# Shaping a nanobody against LuxU

The target is the phosphorelay protein LuxU from Vibrio vulnificus: MELLNQKKIASLTEEIGADNVPVLLEIFLSELESYLKVLCDATYSDKLVYLKDISHALKSSAASFGADALCHFAVEIDTRAKEGDALDETQDVVAMIDRLHQTQQAYLSWQANGF

The starting binder is a nanobody of 118 residues: EVQLVESGGGLVQPGRSLTLSCAASGFTFESTYFGWYRQAPGKQRELVAAIYYDFASPADSVKGRFTISRDNAKNSIYLQMNSLRPEDTALYYCAAGEPTETRVNDYWGQGTQVTVSS

A model of the two together, with the target as the first chain:
């Protein structure tokens, strides 16, 4: 799975127009930043509940922007949560933090290089 | 051969500032969780501040006075302590591990003493 699917970004650009993509991407990156801030906060006590909530939200937002690796992981977590499978704060929260950070960095690099 | 080495502790007057440093080796530094913890005599060790990537999390008791930071080029973590109070007197530890408030960190430094007294 790709961190940044350029074909999906190109399709989004055709659908909504090139002028609108930067605005929506900035909203998406702000969403990622807010999730990272909470999950990385050593004093936040309900990280598994938060992980379930953001995984549900990320399924559609990550898909829309071609963040396929993040979307796939969000679907996995959301499915496990709904099926009553155990989530692990050490493994699943850390994995989401790393995926959010990798995704954020991929889009920031793409913007900086005109990629 | 993971190592964490604290420095910068000492005796300071109330209201003054102090900067603690922690040199880290044997880590993938940029992606590692780091924290400063403290233990006063007769008390349990407590989180002071943590940092994971660029996200800092000071404990409520020091919010607004203490700032944690990192320098990836120097493999170092810092604790800037401002407006020091006698209740900040403790042995301060640098730790590395998973970013959870309830988990024991995998690695600890030896500690550096901070004493705030007239």
């Amino acid at each position: 799975m790709e961190l940044l699917n350029q074909k999906k970004i190109a399709s989004l650009t055709e659908e909504i127009g090139a002028d609108n993509v930067p605005v929506l991407l900035e909203i998406f990156l702000s969403e990622l930043e807010s999730y990272l801030k909470v999950l990385c906060d050593a004093t936040y006590s309900d990280k598994l509940v938060y992980l379930k909530d953001i995984s549900h939200a990320l399924k559609s937002s990550a898909a829309s922007f071609g963040a396929d690796a993040l979307c796939h992981f969000a679907v996995e977590i959301d499915t496990r949560a709904k099926e009553g499978d155990a989530l692990d704060e050490t493994q699943d929260v850390v994995a989401m933090i790393d995926r959010l950070h990798q995704t954020q960095q991929a889009y920031l690099s793409w913007q900086a290089n005109g990629f | 051969e993971v190592q964490l080495v604290e420095s910068g502790g000492g005796l300071v007057q109330p209201g003054r500032s102090l900067t603690l440093s922690c040199a880290a080796s044997g880590f993938t530094f940029e992606s590692t969780y780091f924290g400063w913890y403290r233990q006063a005599p007769g008390k349990q060790r407590e989180l002071v501040a943590a940092i994971y990537y660029d996200f800092a999390s000071p404990a409520d008791s020091v919010k607004g006075r203490f700032t944690i930071s990192r320098d990836n080029a120097k493999n170092s973590i810092y604790l800037q302590m401002n407006s020091l109070r006698p209740e900040d007197t403790a042995l301060y530890y640098c730790a590395a591990g998973e970013p959870t408030e309830t988990r024991v960190n995998d690695y600890w430094g030896q500690g550096t003493q901070v004493t705030v007294s007239s």

The site spans helical surface and a neighboring loop. Target L36, C40, V94 and I97 offer nonpolar patches, bordered by E33, K37, D98 and H101, while D41 and A42 lie in the loop. The nanobody initially meets this surface mostly through CDR2, the second of its three binding loops. Numbering is sequential along each chain and follows no antibody scheme.

All structures and outcomes here are computed from models of the interface, and none is measured. Each candidate is made from, and compared with, the best design so far, called the working design.

## 1. N105→Y

Binder N105, in CDR3, has no steady contact with the target. Is the nanobody a worse binder after N105→Y?

Prediction: Yes, far worse. No reliable bound arrangement emerges, a result the old contacts do not explain.

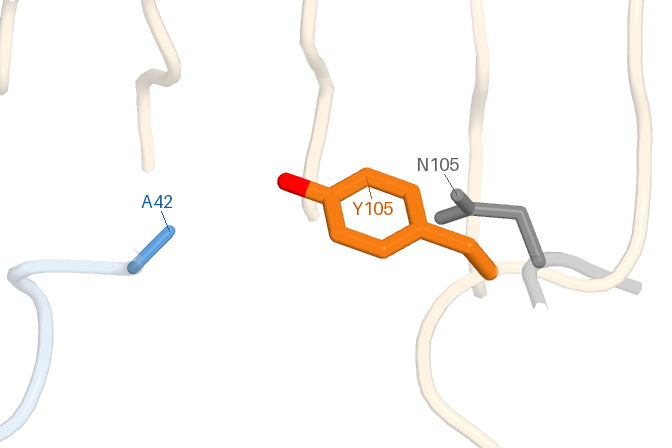
N105→Y near target A42, with the old side chain gray, the new one orange and target residues blue. In every panel, a dashed line is a polar contact in that particular model; the discussion ignores those that don't recur across predictions.

## 2. Y53→K and F55→L

In CDR2, binder Y53 rests against target I97 and H101 and hydrogen-bonds to D98. Binder F55 covers target E33, L36, K37 and C40. Do Y53→K and F55→L leave binding increased, decreased or unchanged?

Prediction: Greatly decreased. The binder cannot be placed with confidence. Losing both aromatic rings probably removes important packing, though their shares cannot be separated.

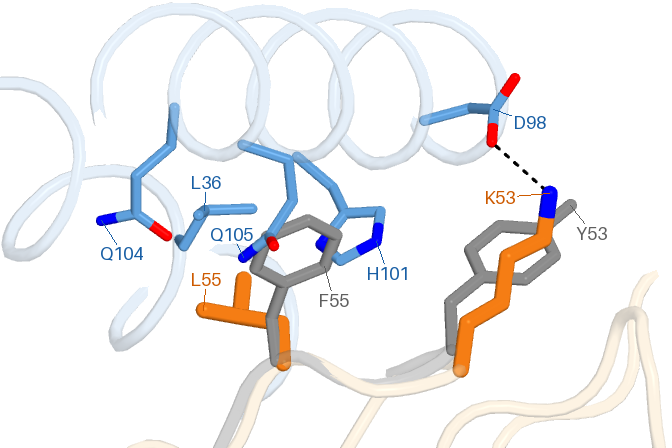
Y53→K and F55→L near target L36, D98 and H101, with the old binder overlaid on the new pose.

## 3. Y53→T

Is there any binding benefit from Y53→T alone, which replaces the ring lying against target I97 and H101?

Prediction: None. It is a severe liability, and the docking becomes uncertain. Threonine is probably too short to reproduce tyrosine's packing and its bond to target D98.

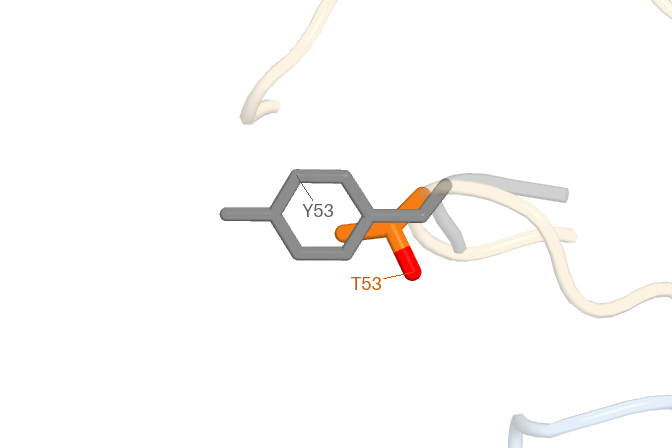
Y53→T, with the old binder overlaid on the new pose.

## 4. Y53→R and F55→L

Y53→R puts a positive charge where tyrosine bonds to target D98, and F55→L removes the ring over target L36 and C40. Is this a gain, a loss or neutral for binding?

Prediction: A large loss. No convincing complex appears, suggesting that a possible charge pair cannot make up for two flat packing surfaces.

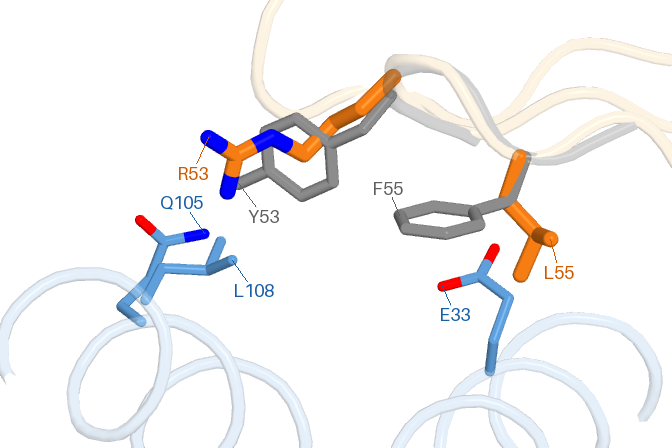
Y53→R and F55→L near target E33, Q105 and L108, with the old binder overlaid on the new pose.

## 5. Y53→L and S57→H

Binder S57, in CDR2, touches target D41 and A42 and hydrogen-bonds to the A42 backbone. Suppose S57→H accompanies Y53→L, which replaces the ring on target I97 and H101. What happens to binding?

Prediction: It probably weakens sharply, with no dependable pose. Leucine lacks tyrosine's hydroxyl, and histidine may crowd the target loop. Either could be responsible.

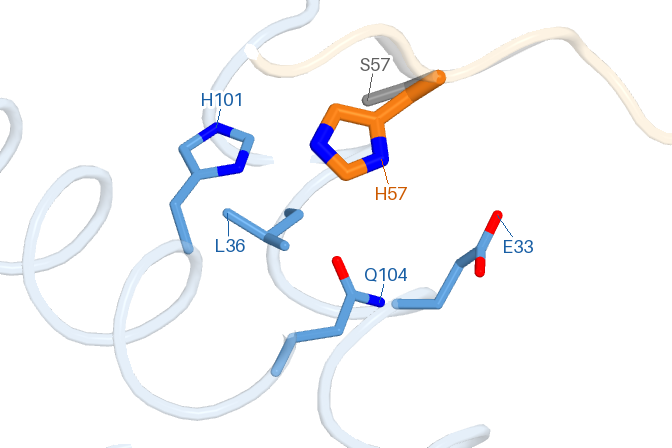
S57→H with target E33, L36, H101 and Q104, the old binder overlaid on the new pose.

## 6. Y53→R, F55→L, S57→G and E101→Y

This candidate alters the CDR2 residues facing target H101, C40 and A42, along with binder E101, which touches target S45 from CDR3. Is it a worse binder?

Prediction: Yes, it binds worse, and in a different pose. Binder R53 forms a salt bridge with target E15, and binder L55 meets target L24, F28 and F65. Binder G57 grazes target I27, while binder Y101 has no steady partner. The altered CDR2 apparently no longer suits the original site.

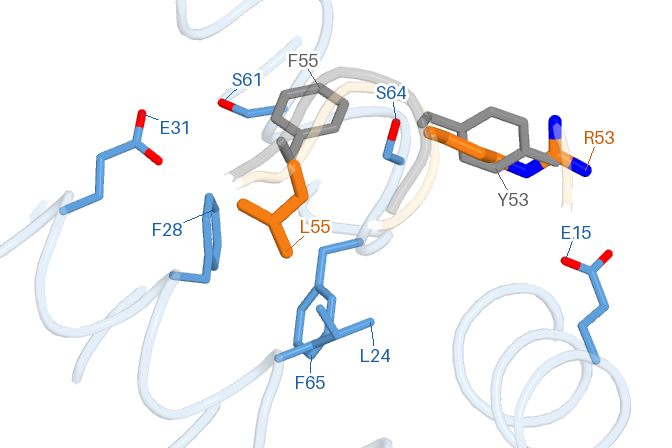
Y53→R and F55→L near target E15, L24, F28 and F65, with the old binder overlaid on the new pose.

## 7. F55→M and P99→E

Binder F55 covers the patch around target L36, and binder P99, in CDR3, touches target V94. Does binding increase, decrease or hold with F55→M and P99→E?

Prediction: It decreases greatly, and the binder's placement is unresolved. Both changes add flexibility, and glutamate brings charge toward a nonpolar residue, so either may contribute.

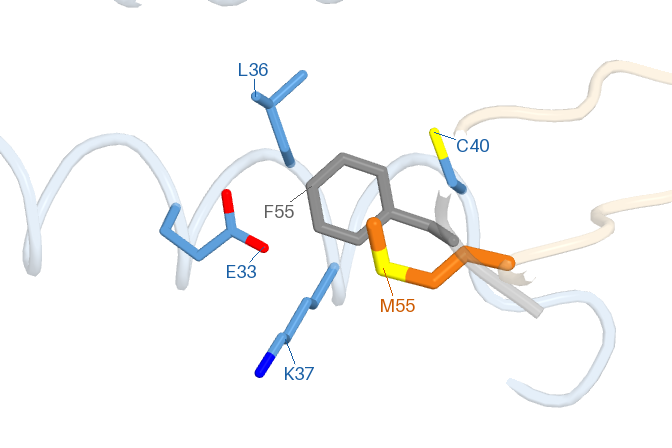
F55→M beside target E33, L36, K37 and C40.

## 8. R103→D

Binder R103, in CDR3, leans on target T90. Does reversing its charge with R103→D benefit binding?

Prediction: No benefit, no harm. The aspartate has no steady contact, while binder E101 gains a backbone-to-backbone hydrogen bond with target A42. The arginine seems dispensable. The starting sequence remains the working design.

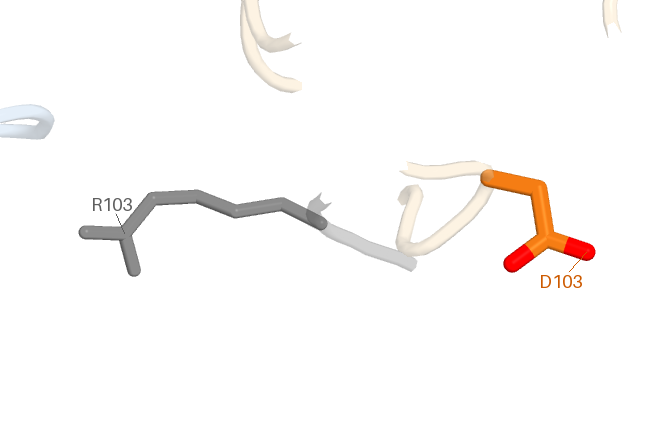
R103→D, with the old binder overlaid on the new pose.

## 9. F55→Y and D106→E

F55→Y adds a hydroxyl to the ring on target E33, L36, K37 and C40. D106→E lengthens a CDR3 residue with no steady contact. Gain, loss or neutral?

Prediction: A slight gain. Binder Y55 keeps the packing and hydrogen-bonds to target E33, while binder E106 finds no lasting partner. The new bond is a plausible cause, though this pair does not isolate it. Both changes enter the working design.

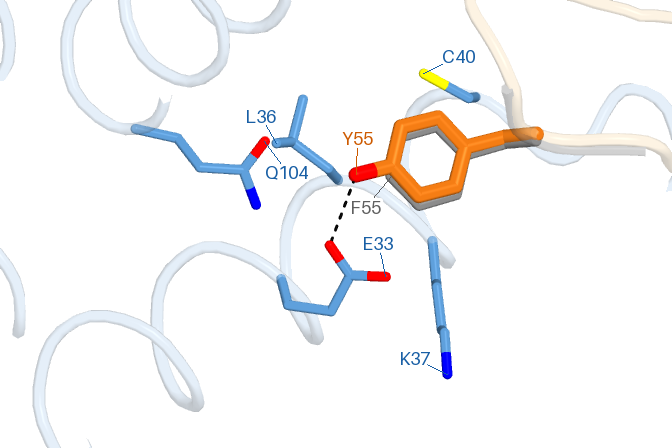
F55→Y beside target E33, L36, K37 and C40.

## 10. S31→R

Binder S31, in CDR1, makes no consistent contact with the target. Suppose S31→R is introduced. What happens to binding?

Prediction: It likely improves. Binder R31 forms a salt bridge with target D98, although binder Y52 loses a hydrogen bond to that residue. Arginine's length and positive charge probably let it engage an acid beyond serine's reach. The change is carried forward.

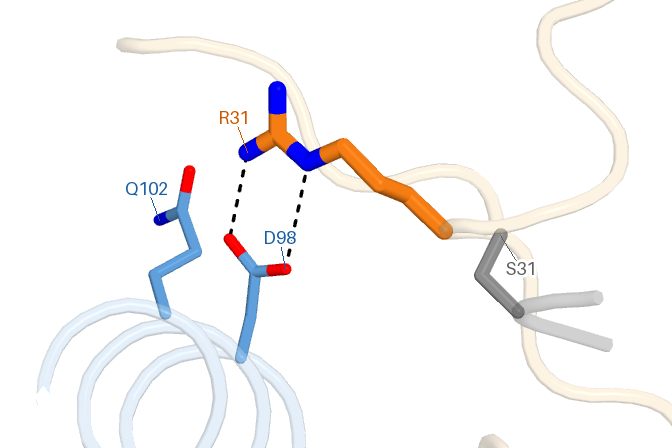
S31→R beside target D98 and Q102.

## 11. Y55→N and P99→N

Binder Y55 bonds to target E33 and covers L36, K37 and C40, while binder P99 now rests on target D98. Is binding worse with asparagine at both binder positions?

Prediction: Yes, far worse. Binder N55 retains only target C40. Binder N99 touches and hydrogen-bonds to target D98, and binder Y53 gains packing there too. These additions probably cannot repay the lost ring, though losing proline's rigidity may also matter.

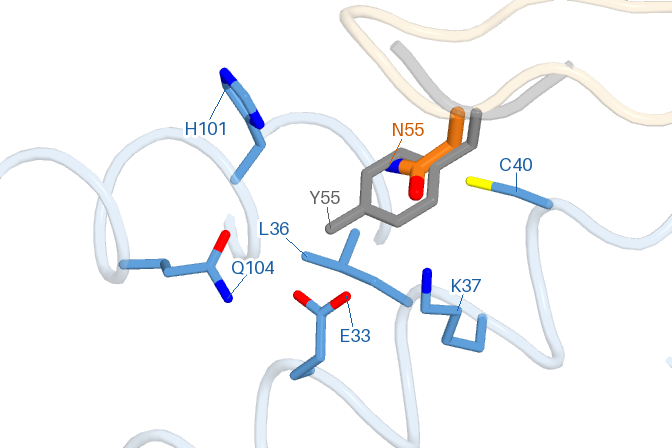
Y55→N beside target E33, L36, K37 and C40.

## 12. N105→Y

Binder N105 still has no steady target contact. In the present working design, does N105→Y leave binding increased, decreased or unchanged?

Prediction: Essentially unchanged. The tyrosine also lacks a steady partner and is not kept. The contrast with candidate 1 suggests that a change's effect depends on the surrounding sequence.

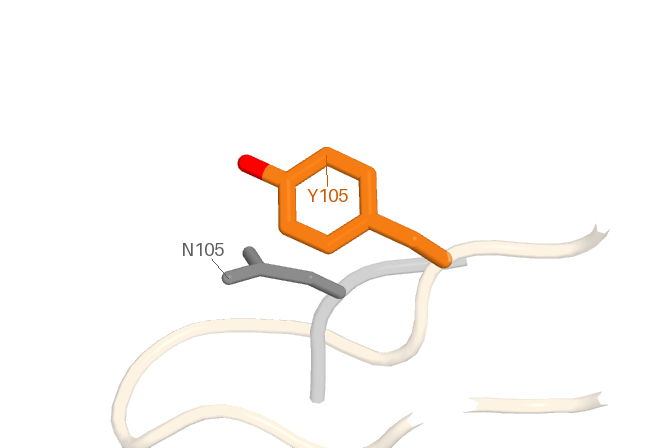
N105→Y in the binder.

## 13. Y55→F

Y55→F removes the hydroxyl that bonds to target E33. Is there any binding benefit?

Prediction: No benefit, and no clear harm. Binder F55 keeps the same packing partners. Binder R31 gains packing with target D98 and Q102, and binder Y33 with target I97, while binder Y53 loses its bond to target D98. The ring appears to matter more than the hydroxyl. The working design keeps Y55.

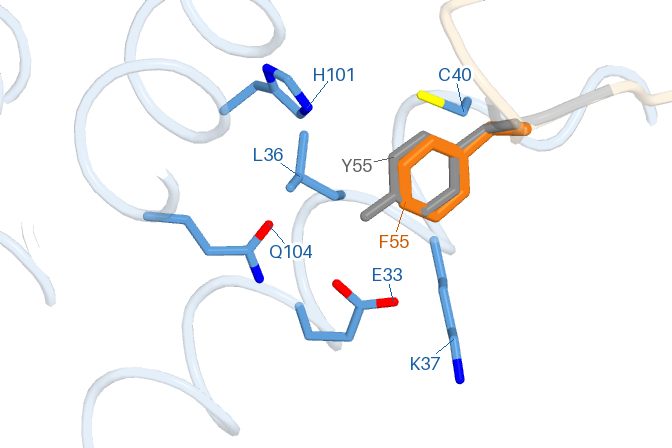
Y55→F beside target E33, L36, K37 and C40.

## 14. Y52→W, Y53→E, R103→F and V104→Y

In CDR2, binder Y52 touches target C40 and I97, and binder Y53 engages target I97, D98 and H101. In CDR3, binder R103 grazes target Q91, while binder V104 lies against target T90, Q91 and V94, its backbone bonding to Q91. Is replacing all four a gain, a loss or neutral?

Prediction: A large loss, with no trustworthy pose. Glutamate may repel target D98, and the larger side chains at binder positions 52 and 104 may not fit. No single change can be blamed.

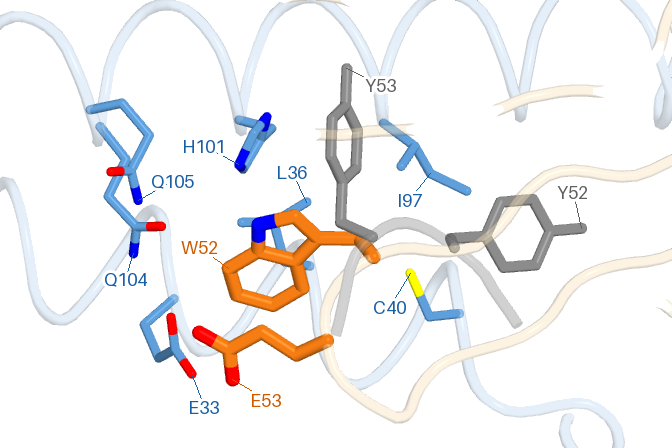
Y52→W and Y53→E near target L36, C40, I97 and H101.

## 15. T28→N, D54→G, G97→A and N105→Y

Binder T28 in CDR1, D54 in CDR2, and G97 and N105 in CDR3 all lack steady target contacts. Suppose these four changes arrive together. What happens to binding?

Prediction: It likely improves. Of the new residues, only A97 makes a steady contact, with target V94. Binder R31, Y33 and Y52 gain packing with target D98, I97 and H101 respectively, while binder Y53 loses its bond to target D98. Alanine's methyl may fill a small gap, and removing binder D54 may ease repulsion from an acidic site, but neither effect is isolated. All four changes are carried forward.

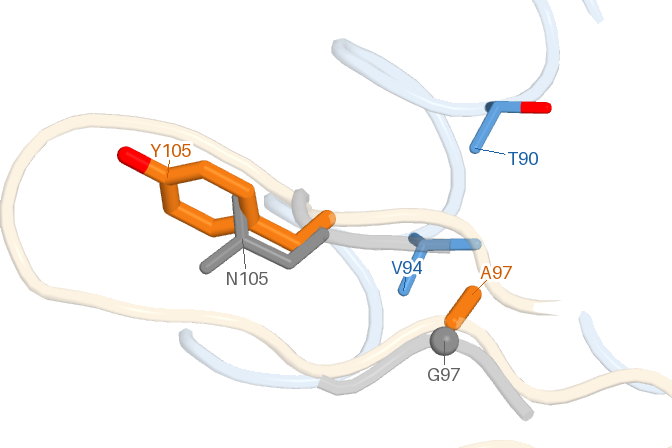
G97→A and N105→Y with target T90 and V94.

## 16. P58→Y and R103→G

Binder P58, in CDR2, brushes target A42 and T43, and binder R103 brushes target Q91. Is the nanobody a worse binder after P58→Y and R103→G?

Prediction: Yes, it binds worse. The new residues only skim target T43 and Q91. Binder L47, Y52 and Y53 gain contacts with target T43, V94 and I97 respectively. However, binder Y33 and Y52 lose target I97 and H101, and binder S57 loses a hydrogen bond to target D41. Removing a proline and adding a glycine may loosen the loops.

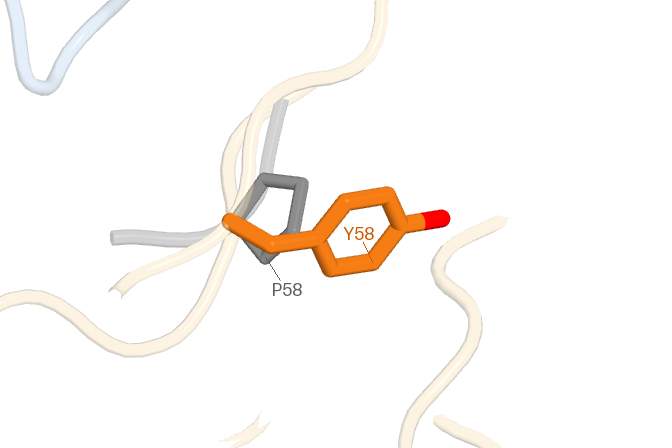
P58→Y in the binder.

## 17. Y53→T, G54→D, E98→D and E101→R

Binder Y53 now rests on target H101, while binder G54, E98 and E101 have no steady contacts. Do these changes increase binding, decrease it or leave it unchanged?

Prediction: Binding decreases. Binder T53 still touches target H101, and the other new residues remain unengaged. Binder P99 gains target V94, but binder V104 loses target V94 and A95, and binder R31 loses its packing against target D98. The smaller residue at binder position 53 or the restored acid at 54 may shift the fit. The changes are dropped.

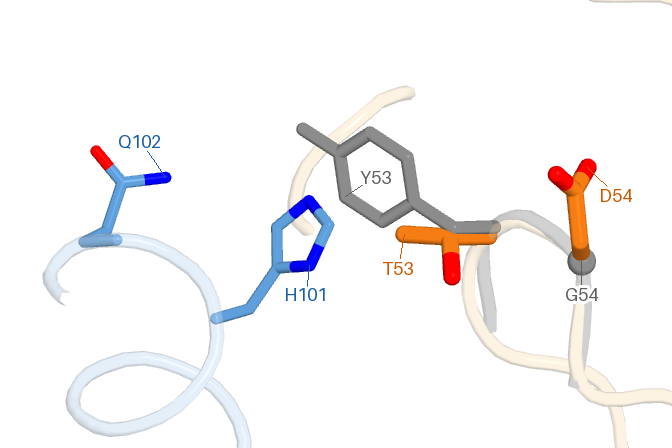
Y53→T and G54→D near target H101 and Q102.

## What LuxU asks of a binder

The best design is candidate 15: EVQLVESGGGLVQPGRSLTLSCAASGFNFERTYFGWYRQAPGKQRELVAAIYYGYASPADSVKGRFTISRDNAKNSIYLQMNSLRPEDTALYYCAAAEPTETRVYEYWGQGTQVTVSS

It carries T28→N, S31→R, D54→G, F55→Y, G97→A, N105→Y and D106→E. Its interface is modelled with confidence, and it is predicted to bind far better than the starting nanobody.

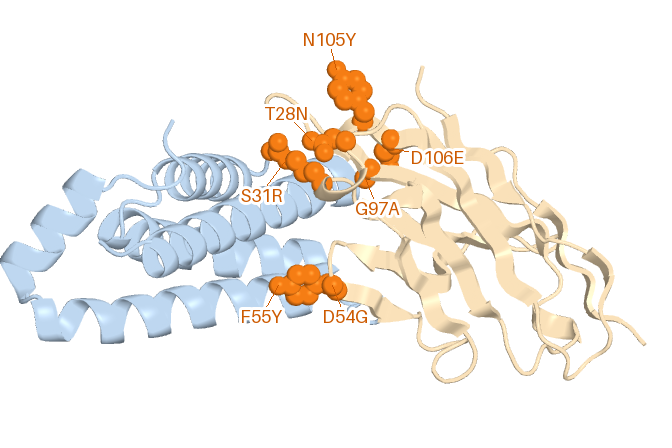
The final complex, with the target pale blue, the binder pale orange and side chains that differ from the start as orange spheres.

The predictions favor an aromatic core. Binder position 55 suits tyrosine or phenylalanine over target E33, L36, K37 and C40, while binder Y33, Y52 and Y53 together cover target C40, V94, I97 and H101. Beside this core, they favor a long, positive side chain at binder position 31 to pair with target D98.

The favored design also sets compact nonpolar residues, binder A97 and V104, against target V94. Polar groups secure the edges: binder S57 hydrogen-bonds to target D41 and A42, and binder E106 now bonds to target T90. These roles rest on modelled contacts and grouped changes, so they are less certain.

The predictions argue most strongly against removing the rings at binder positions 53 and 55. Every candidate that does so fares worse, although only Y53→T is tested alone. Replacing binder P58 or P99 also calls for caution, since each combination that includes such a change is predicted to weaken binding.